# Substitutions in a minibinder against a bacterial nucleotidyl transferase domain protein

The target is a bacterial polymerase nucleotidyl transferase domain-containing protein.

Target sequence: MNKAIIDEAAAVLKSVLTDEFGDGIELTMFGSAVRGTYDRESDIDILVLLPFEPTTNIEETIFGIAFDIELKYNIVFGLIVYSGRFWNSELAATMPLHRNIEREGARI

Starting binder: QEEEEFEVFFRYFLIRFKAIKRYLDKKKNNGPLTEDEEKLLIRIYYKLIRRVIKMFIEYRRRRKLR

The two are predicted to dock like this:
Amino acid sequence: MNKAIIDEAAAVLKSVLTDEFGDGIELTMFGSAVRGTYDRESDIDILVLLPFEPTTNIEETIFGIAFDIELKYNIVFGLIVYSGRFWNSELAATMPLHRNIEREGARI
Amino acid sequence: QEEEEFEVFFRYFLIRFKAIKRYLDKKKNNGPLTEDEEKLLIRIYYKLIRRVIKMFIEYRRRRKLR
């Protein structure tokens, strides 16, 4: 697995999700793919921020879209979905995951 | 800290599996999965097991330091 494939797959994910949900979405890569410690068995961790509150159906749509990309590129995403409103709240700021992404995340 | 991160990833692991099942049921019209689809699902299961093992190893390391 190389960085060019990772970057292409992430760009396709953003393109398809933007077509589905509009330009207000934000995608941020984090974890081993950003740190340069990626191997074949690592997820490609991505935070998806929506400009509205996610519903179960919206999350299922996102993971369905992701599955087709995973098949095409022979990768596995680690997707986490929140609203931008929640992510920017004081409660979210207390989460260890929030601190990790704010410290090392890379906007797609 | 790491228990909280695991809980978040485990939640989204469960959502992912439910979503993929619904998606494939519709796409396949209840027909069989391709070999590549099966391999991807197995790979996703394996990644969950690896996260559980990593969490257990880290838990033991922290107890040694205490």

All structures and outcomes here are computed predictions, and none comes from an experiment.

## 1. Tyr23Phe

Tyr23, on the binder's first helix, rests against the target's Gly64, Phe67 and Asp68 and hydrogen-bonds to Asp68. What happens without its hydroxyl?

The variant ranks far lower than the starting design. No reliable pose emerges, but the hydroxyl probably matters beside the acidic Asp68.

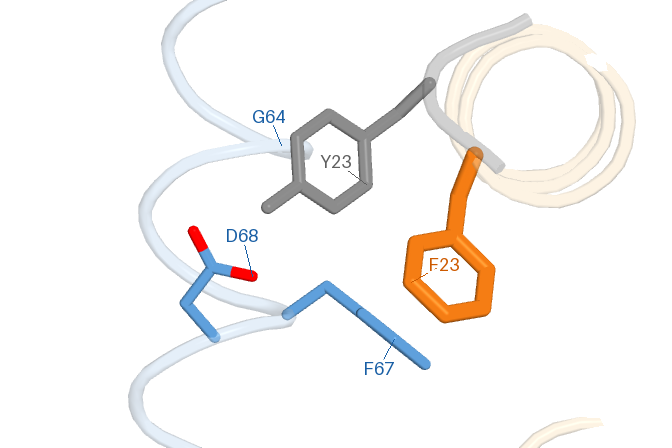
Tyr23Phe, with the old side chain gray, the new one orange and target Gly64, Phe67 and Asp68 blue. Throughout, dashed lines are the polar contacts of just the one model drawn; the description keeps to bonds found in a majority of the models.

## 2. Arg16Ile + Ile20Glu + Glu37Gln

Binder Arg16 touches target Phe63 and bonds to the Phe77 backbone. Ile20 meets target Phe67, and Glu37 meets Phe67 and Leu71. How does replacing all three fare?

It ranks far lower, and its placement is uncertain. A carboxylate against an aromatic ring may be costly, though no substitution is isolated.

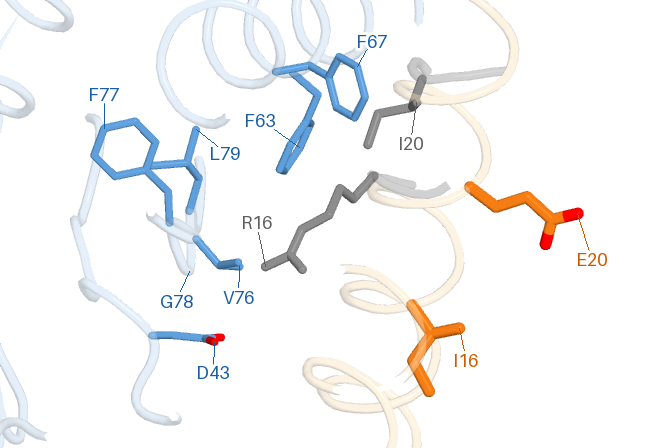
Arg16Ile + Ile20Glu overlaid on the earlier pose, near target Phe63, Phe67 and Phe77.

## 3. Ala19Asn

The binder's small Ala19 lies against target Glu60 and Phe63. What does asparagine do here?

The design ranks lower, with no dependable pose. The space may suit only a small side chain.

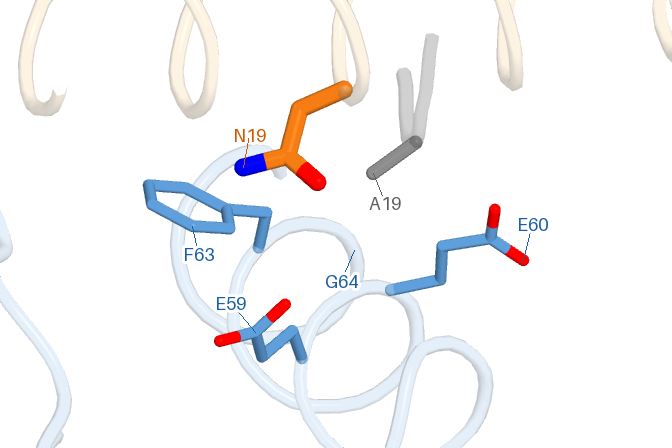
Ala19Asn overlaid on the earlier pose, near target Glu60 and Phe63.

## 4. Tyr23Trp

Binder Tyr23 offers a ring to target Phe67 and a hydrogen bond to Asp68. How does a larger aromatic donor compare?

Tryptophan ranks lower and cannot be placed confidently. Tyrosine's particular shape and donor position may both count.

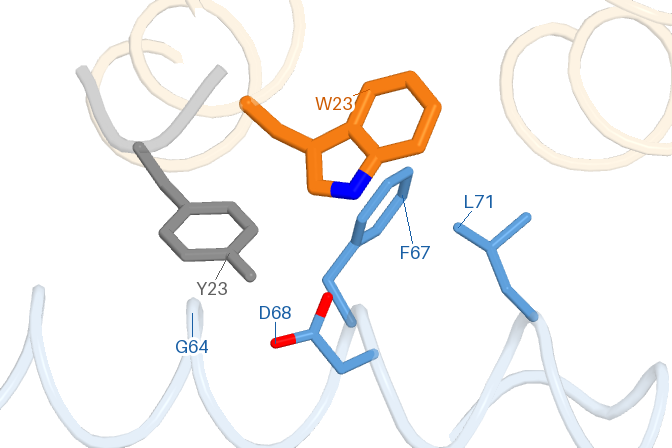
Tyr23Trp beside target Gly64, Phe67, Asp68 and Leu71.

## 5. Phe9Met + Ile20Met + Arg43Tyr

Binder Phe9 contacts target Phe30, Ile80 and Leu97, while Ile20 touches target Phe67. Arg43 hydrogen-bonds to target Arg40 and Asn74. What follows from changing them together?

This variant falls far lower in rank. Without a trustworthy pose, contacts cannot say which substitution is responsible.

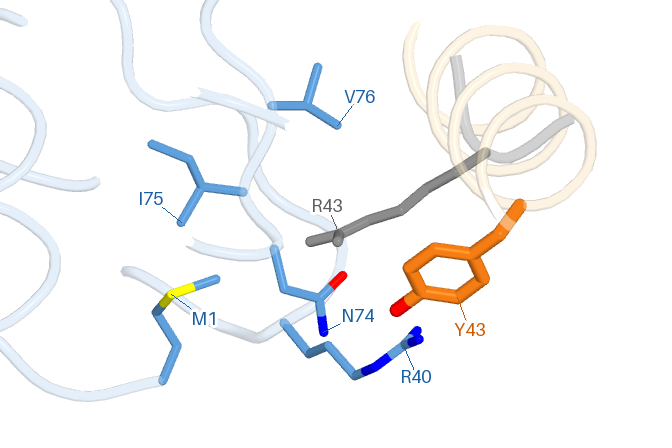
Arg43Tyr overlaid on the earlier pose, near target Arg40, Asn74 and Val76.

## 6. Tyr23Asn + Leu40His + Tyr46Ser

Binder Tyr23 bonds to target Asp68. On the second helix, Leu40 covers target Phe67, Glu70 and Leu71, and Tyr46 grazes target Glu41. How do more polar residues fare?

They rank lower. Asn23 bonds to the backbone of target Gly64, His40 keeps leucine's neighbors and bonds to Glu70, and Ser46 has no lasting partner. The new bonds may not repay the lost ring or the vanished salt bridge from binder Arg51 to target Asp45.

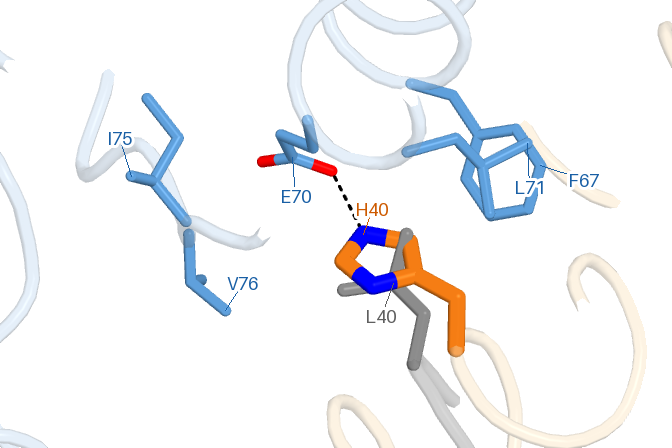
Leu40His beside target Phe67, Glu70 and Leu71.

## 7. Arg22Tyr

Binder Arg22 forms a salt bridge with target Glu60. What if a neutral ring takes its place?

The result ranks lower, its pose unresolved. Losing positive charge near this acidic surface is a plausible cause.

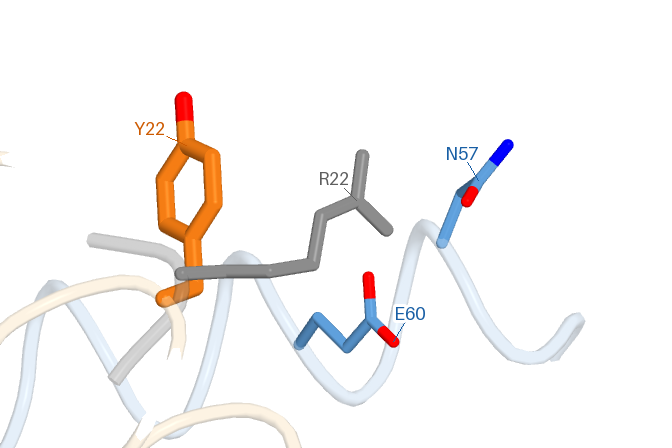
Arg22Tyr beside target Asn57 and Glu60.

## 8. Leu41Val

Binder Leu41 leans on target Phe67. Does shortening it matter?

Valine ranks lower. It still reaches Phe67, but contacts rearrange elsewhere, and binder Tyr23 loses its bond to target Asp68. A beta-branched residue may alter how the helices sit together.

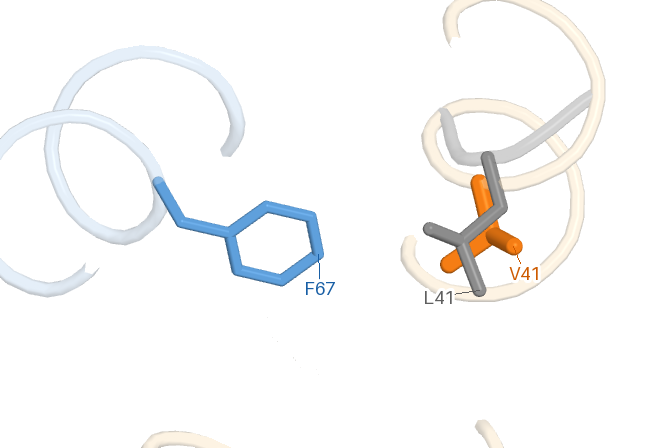
Leu41Val beside target Phe67.

## 9. Ile20Val

Binder Ile20 also touches target Phe67. What does valine do at this position?

The rank is about the same, and the starting design remains the current lead. Val20 keeps the contact, suggesting that the extra carbon contributes little.

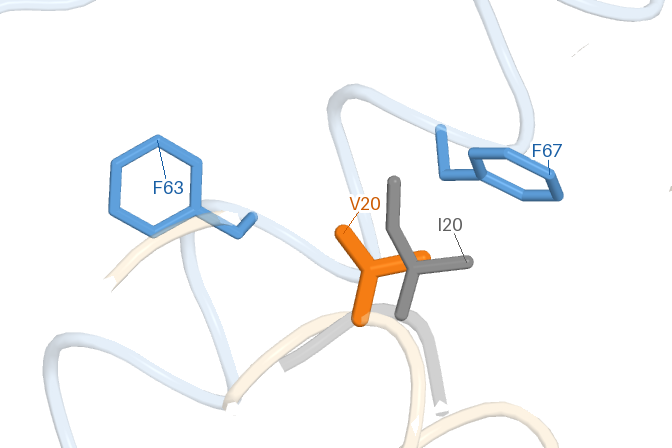
Ile20Val beside target Phe63 and Phe67.

## 10. Ala19Tyr

Return to binder Ala19, next to target Glu60 and Phe63. How does a large ring fare?

It ranks lower. Tyr19 reaches target Gly64 and Phe67, while binder Ile20 loses Phe67 and binder Tyr23 loses Gly64 and its Asp68 bond. The ring seems to displace its neighbors, again suggesting limited room.

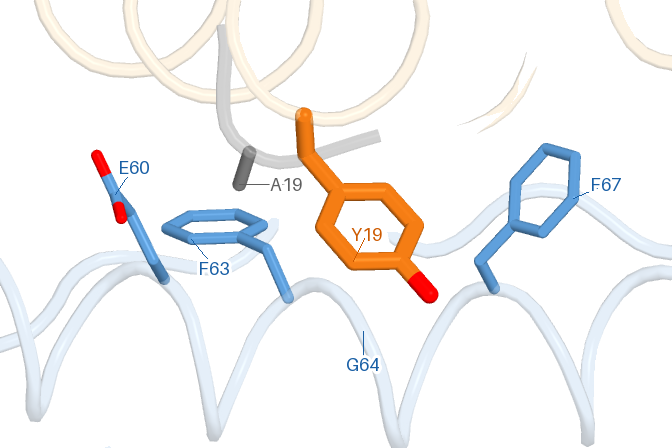
Ala19Tyr among target Glu60, Phe63, Gly64 and Phe67.

## 11. Ile15Leu

Binder Ile15 sits against target Glu59 and Phe63. What comes of moving its branch point?

The variant ranks higher and becomes the current lead, so Leu15 is carried forward. Leucine additionally touches target Glu60, and the pose shifts. Binder Lys18 gains a salt bridge to Glu60 and Tyr23 reaches target Leu71, although Tyr12 lets go of target Val81. Leucine's shape and preference for helices may seat this helix better.

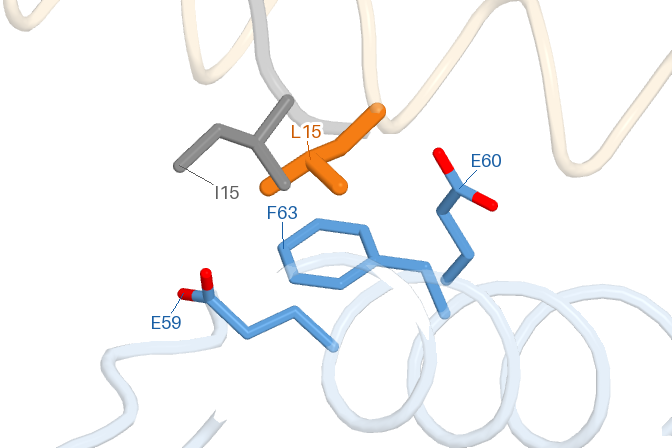
Ile15Leu beside target Glu59, Glu60 and Phe63.

## 12. Gln1Asn + Arg16Lys + Tyr23Phe

In the current lead, Gln1 has no stable target contact. Arg16 engages target Phe63, Glu70 and the Phe77 backbone, and Tyr23 lies on target Phe67 and Leu71. What do three conservative substitutions do?

Together they rank lower. Asn1 stays free, and Lys16 and Phe23 keep the same partners, so the contacts offer little explanation. Phe23 is a suspect, given its earlier showing alone.

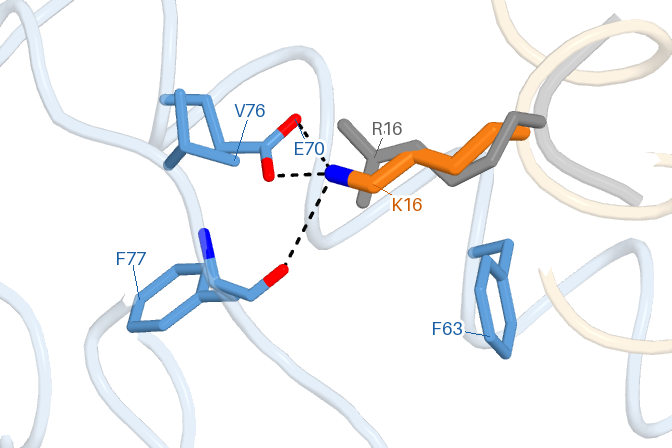
Arg16Lys beside target Phe63, Glu70 and Phe77.

## 13. Leu15Phe + Lys18Glu + Ile44Leu

Binder Leu15 touches target Glu59, Glu60 and Phe63, Lys18 pairs with target Glu60, and Ile44 meets target Phe67 and Val76. Where does this combination land?

It ranks lower than the current lead. In a shifted pose, Phe15 only brushes the target, Glu18 touches target Thr56, and Leu44 meets target Phe63, Phe67 and Glu70. Binder Tyr12 and Arg16 both lose Phe63. Added bulk or the reversed charge could be unseating the first helix.

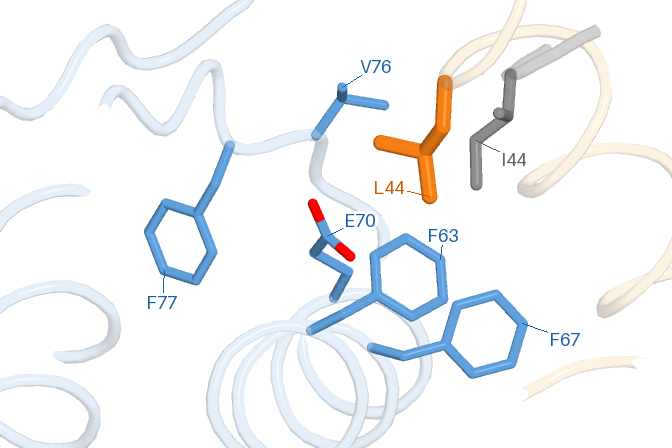
Ile44Leu among target Phe63, Phe67, Glu70 and Val76.

## 14. Arg11Phe + Ala19Glu + Lys47Phe

Binder Arg11 and Lys47 form salt bridges with target Glu59 and Asp43, respectively, and Ala19 touches target Phe63. What happens with two rings and an acid?

The design ranks far lower and has no convincing pose. Lost charge pairing and crowding at position 19 are both possible causes.

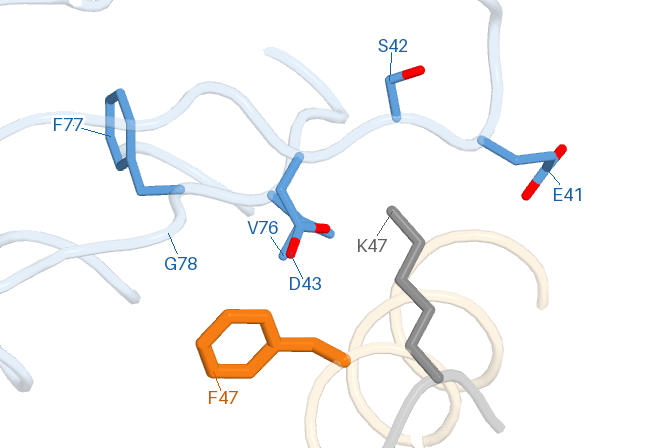
Lys47Phe near target Glu41, Asp43 and Val76.

## 15. Gln1Asn + Arg16Lys + Lys47Ser

Binder Gln1 has no steady partner, and Arg16 engages target Phe63, Glu70 and Phe77. Lys47 pairs with target Asp43 and bonds to the Glu41 backbone. How does this set compare?

It ranks far higher, and all three substitutions pass into the current lead. Asn1 remains free, Lys16 keeps arginine's partners, and Ser47 hydrogen-bonds to target Asp43. Binder Tyr12 and Arg22 gain bonds to the target backbone at Phe77 and Glu60, respectively.

Variant 12 shares the first two substitutions, so the difference lies in adding Ser47, keeping Tyr23, or both. A short polar side chain may fit more easily against the target's Asp43 loop.

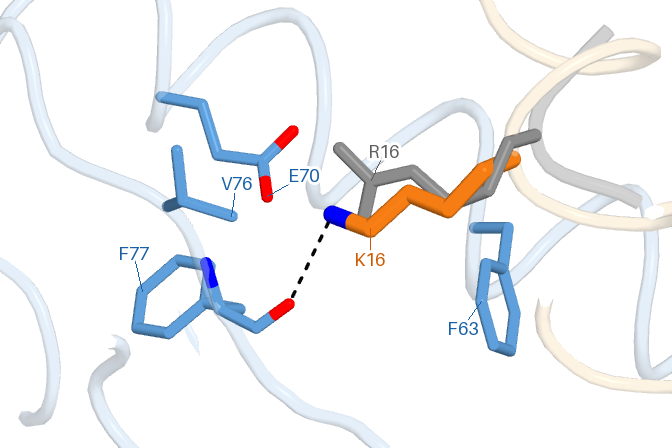
Arg16Lys with target Phe63, Glu70, Val76 and Phe77.

## 16. Glu4Leu + Glu5Asp + Arg22Lys

Binder Glu4 and Glu5 now make no persistent target contact, while Arg22 bonds to the backbone of target Glu60. Does changing them move the rank?

The variant ranks about level, and the current lead stays. Leu4 finds target Met95, while Asp5 and Lys22 have no steady partners. Gains and losses may cancel, or all may be minor.

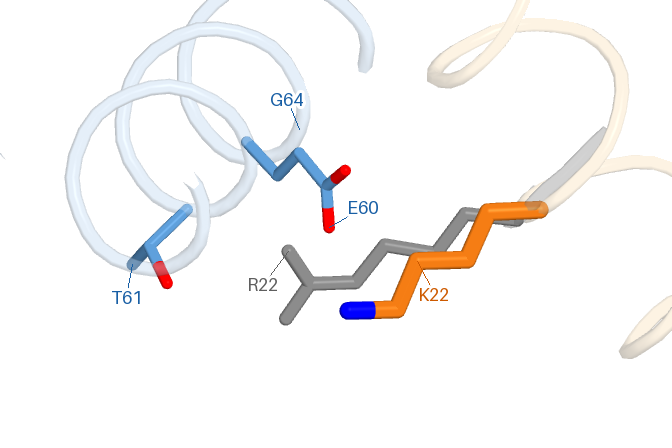
Arg22Lys near target Glu60, Thr61 and Gly64.

## What the predictions favor

The best design is variant 15, carrying Gln1Asn + Ile15Leu + Arg16Lys + Lys47Ser. It ranks far higher than the start, with a confidently predicted interface.

Final binder: NEEEEFEVFFRYFLLKFKAIKRYLDKKKNNGPLTEDEEKLLIRIYYSLIRRVIKMFIEYRRRRKLR

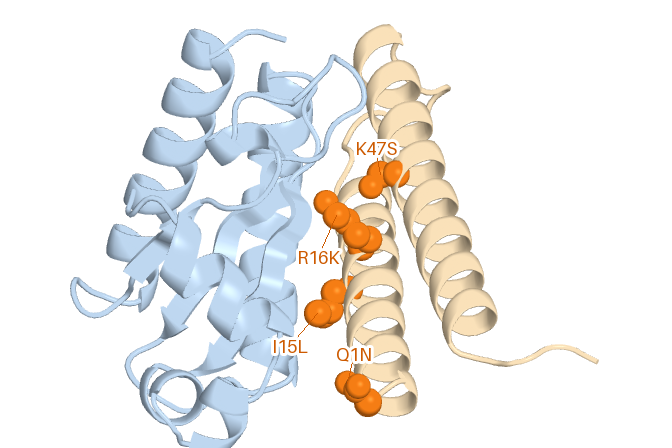
The final complex, with the target pale blue, the binder pale orange and side chains that differ from the start as orange spheres.

The predictions favor nonpolar cover for the target helix bearing Phe63, Phe67 and Leu71. Binder Tyr12, Leu15 and Ala19 surround Phe63, while Ile20, Tyr23, Leu40, Leu41 and Ile44 enclose Phe67. Single substitutions support leucine at 15 and 41, alanine at 19 and tyrosine at 23, while position 20 accepts isoleucine or valine.

Around this core, they favor positive side chains facing the target's acids. Binder Arg11, Lys16 and Lys18 pair with target Glu59, Glu70 and Glu60, respectively, and binder Arg22 also meets Glu60. Binder Arg50 and Arg51 engage the target's Glu41, Asp43 and Asp45 stretch, where a small polar serine serves at binder position 47.

The predictions disfavor enlarging Ala19, replacing Tyr23, shortening Leu41 and putting tyrosine at 22. Less certainly, since the evidence comes from combined substitutions, they also disfavor acids at binder positions 18 to 20 and aromatic rings in place of the other basic residues tested.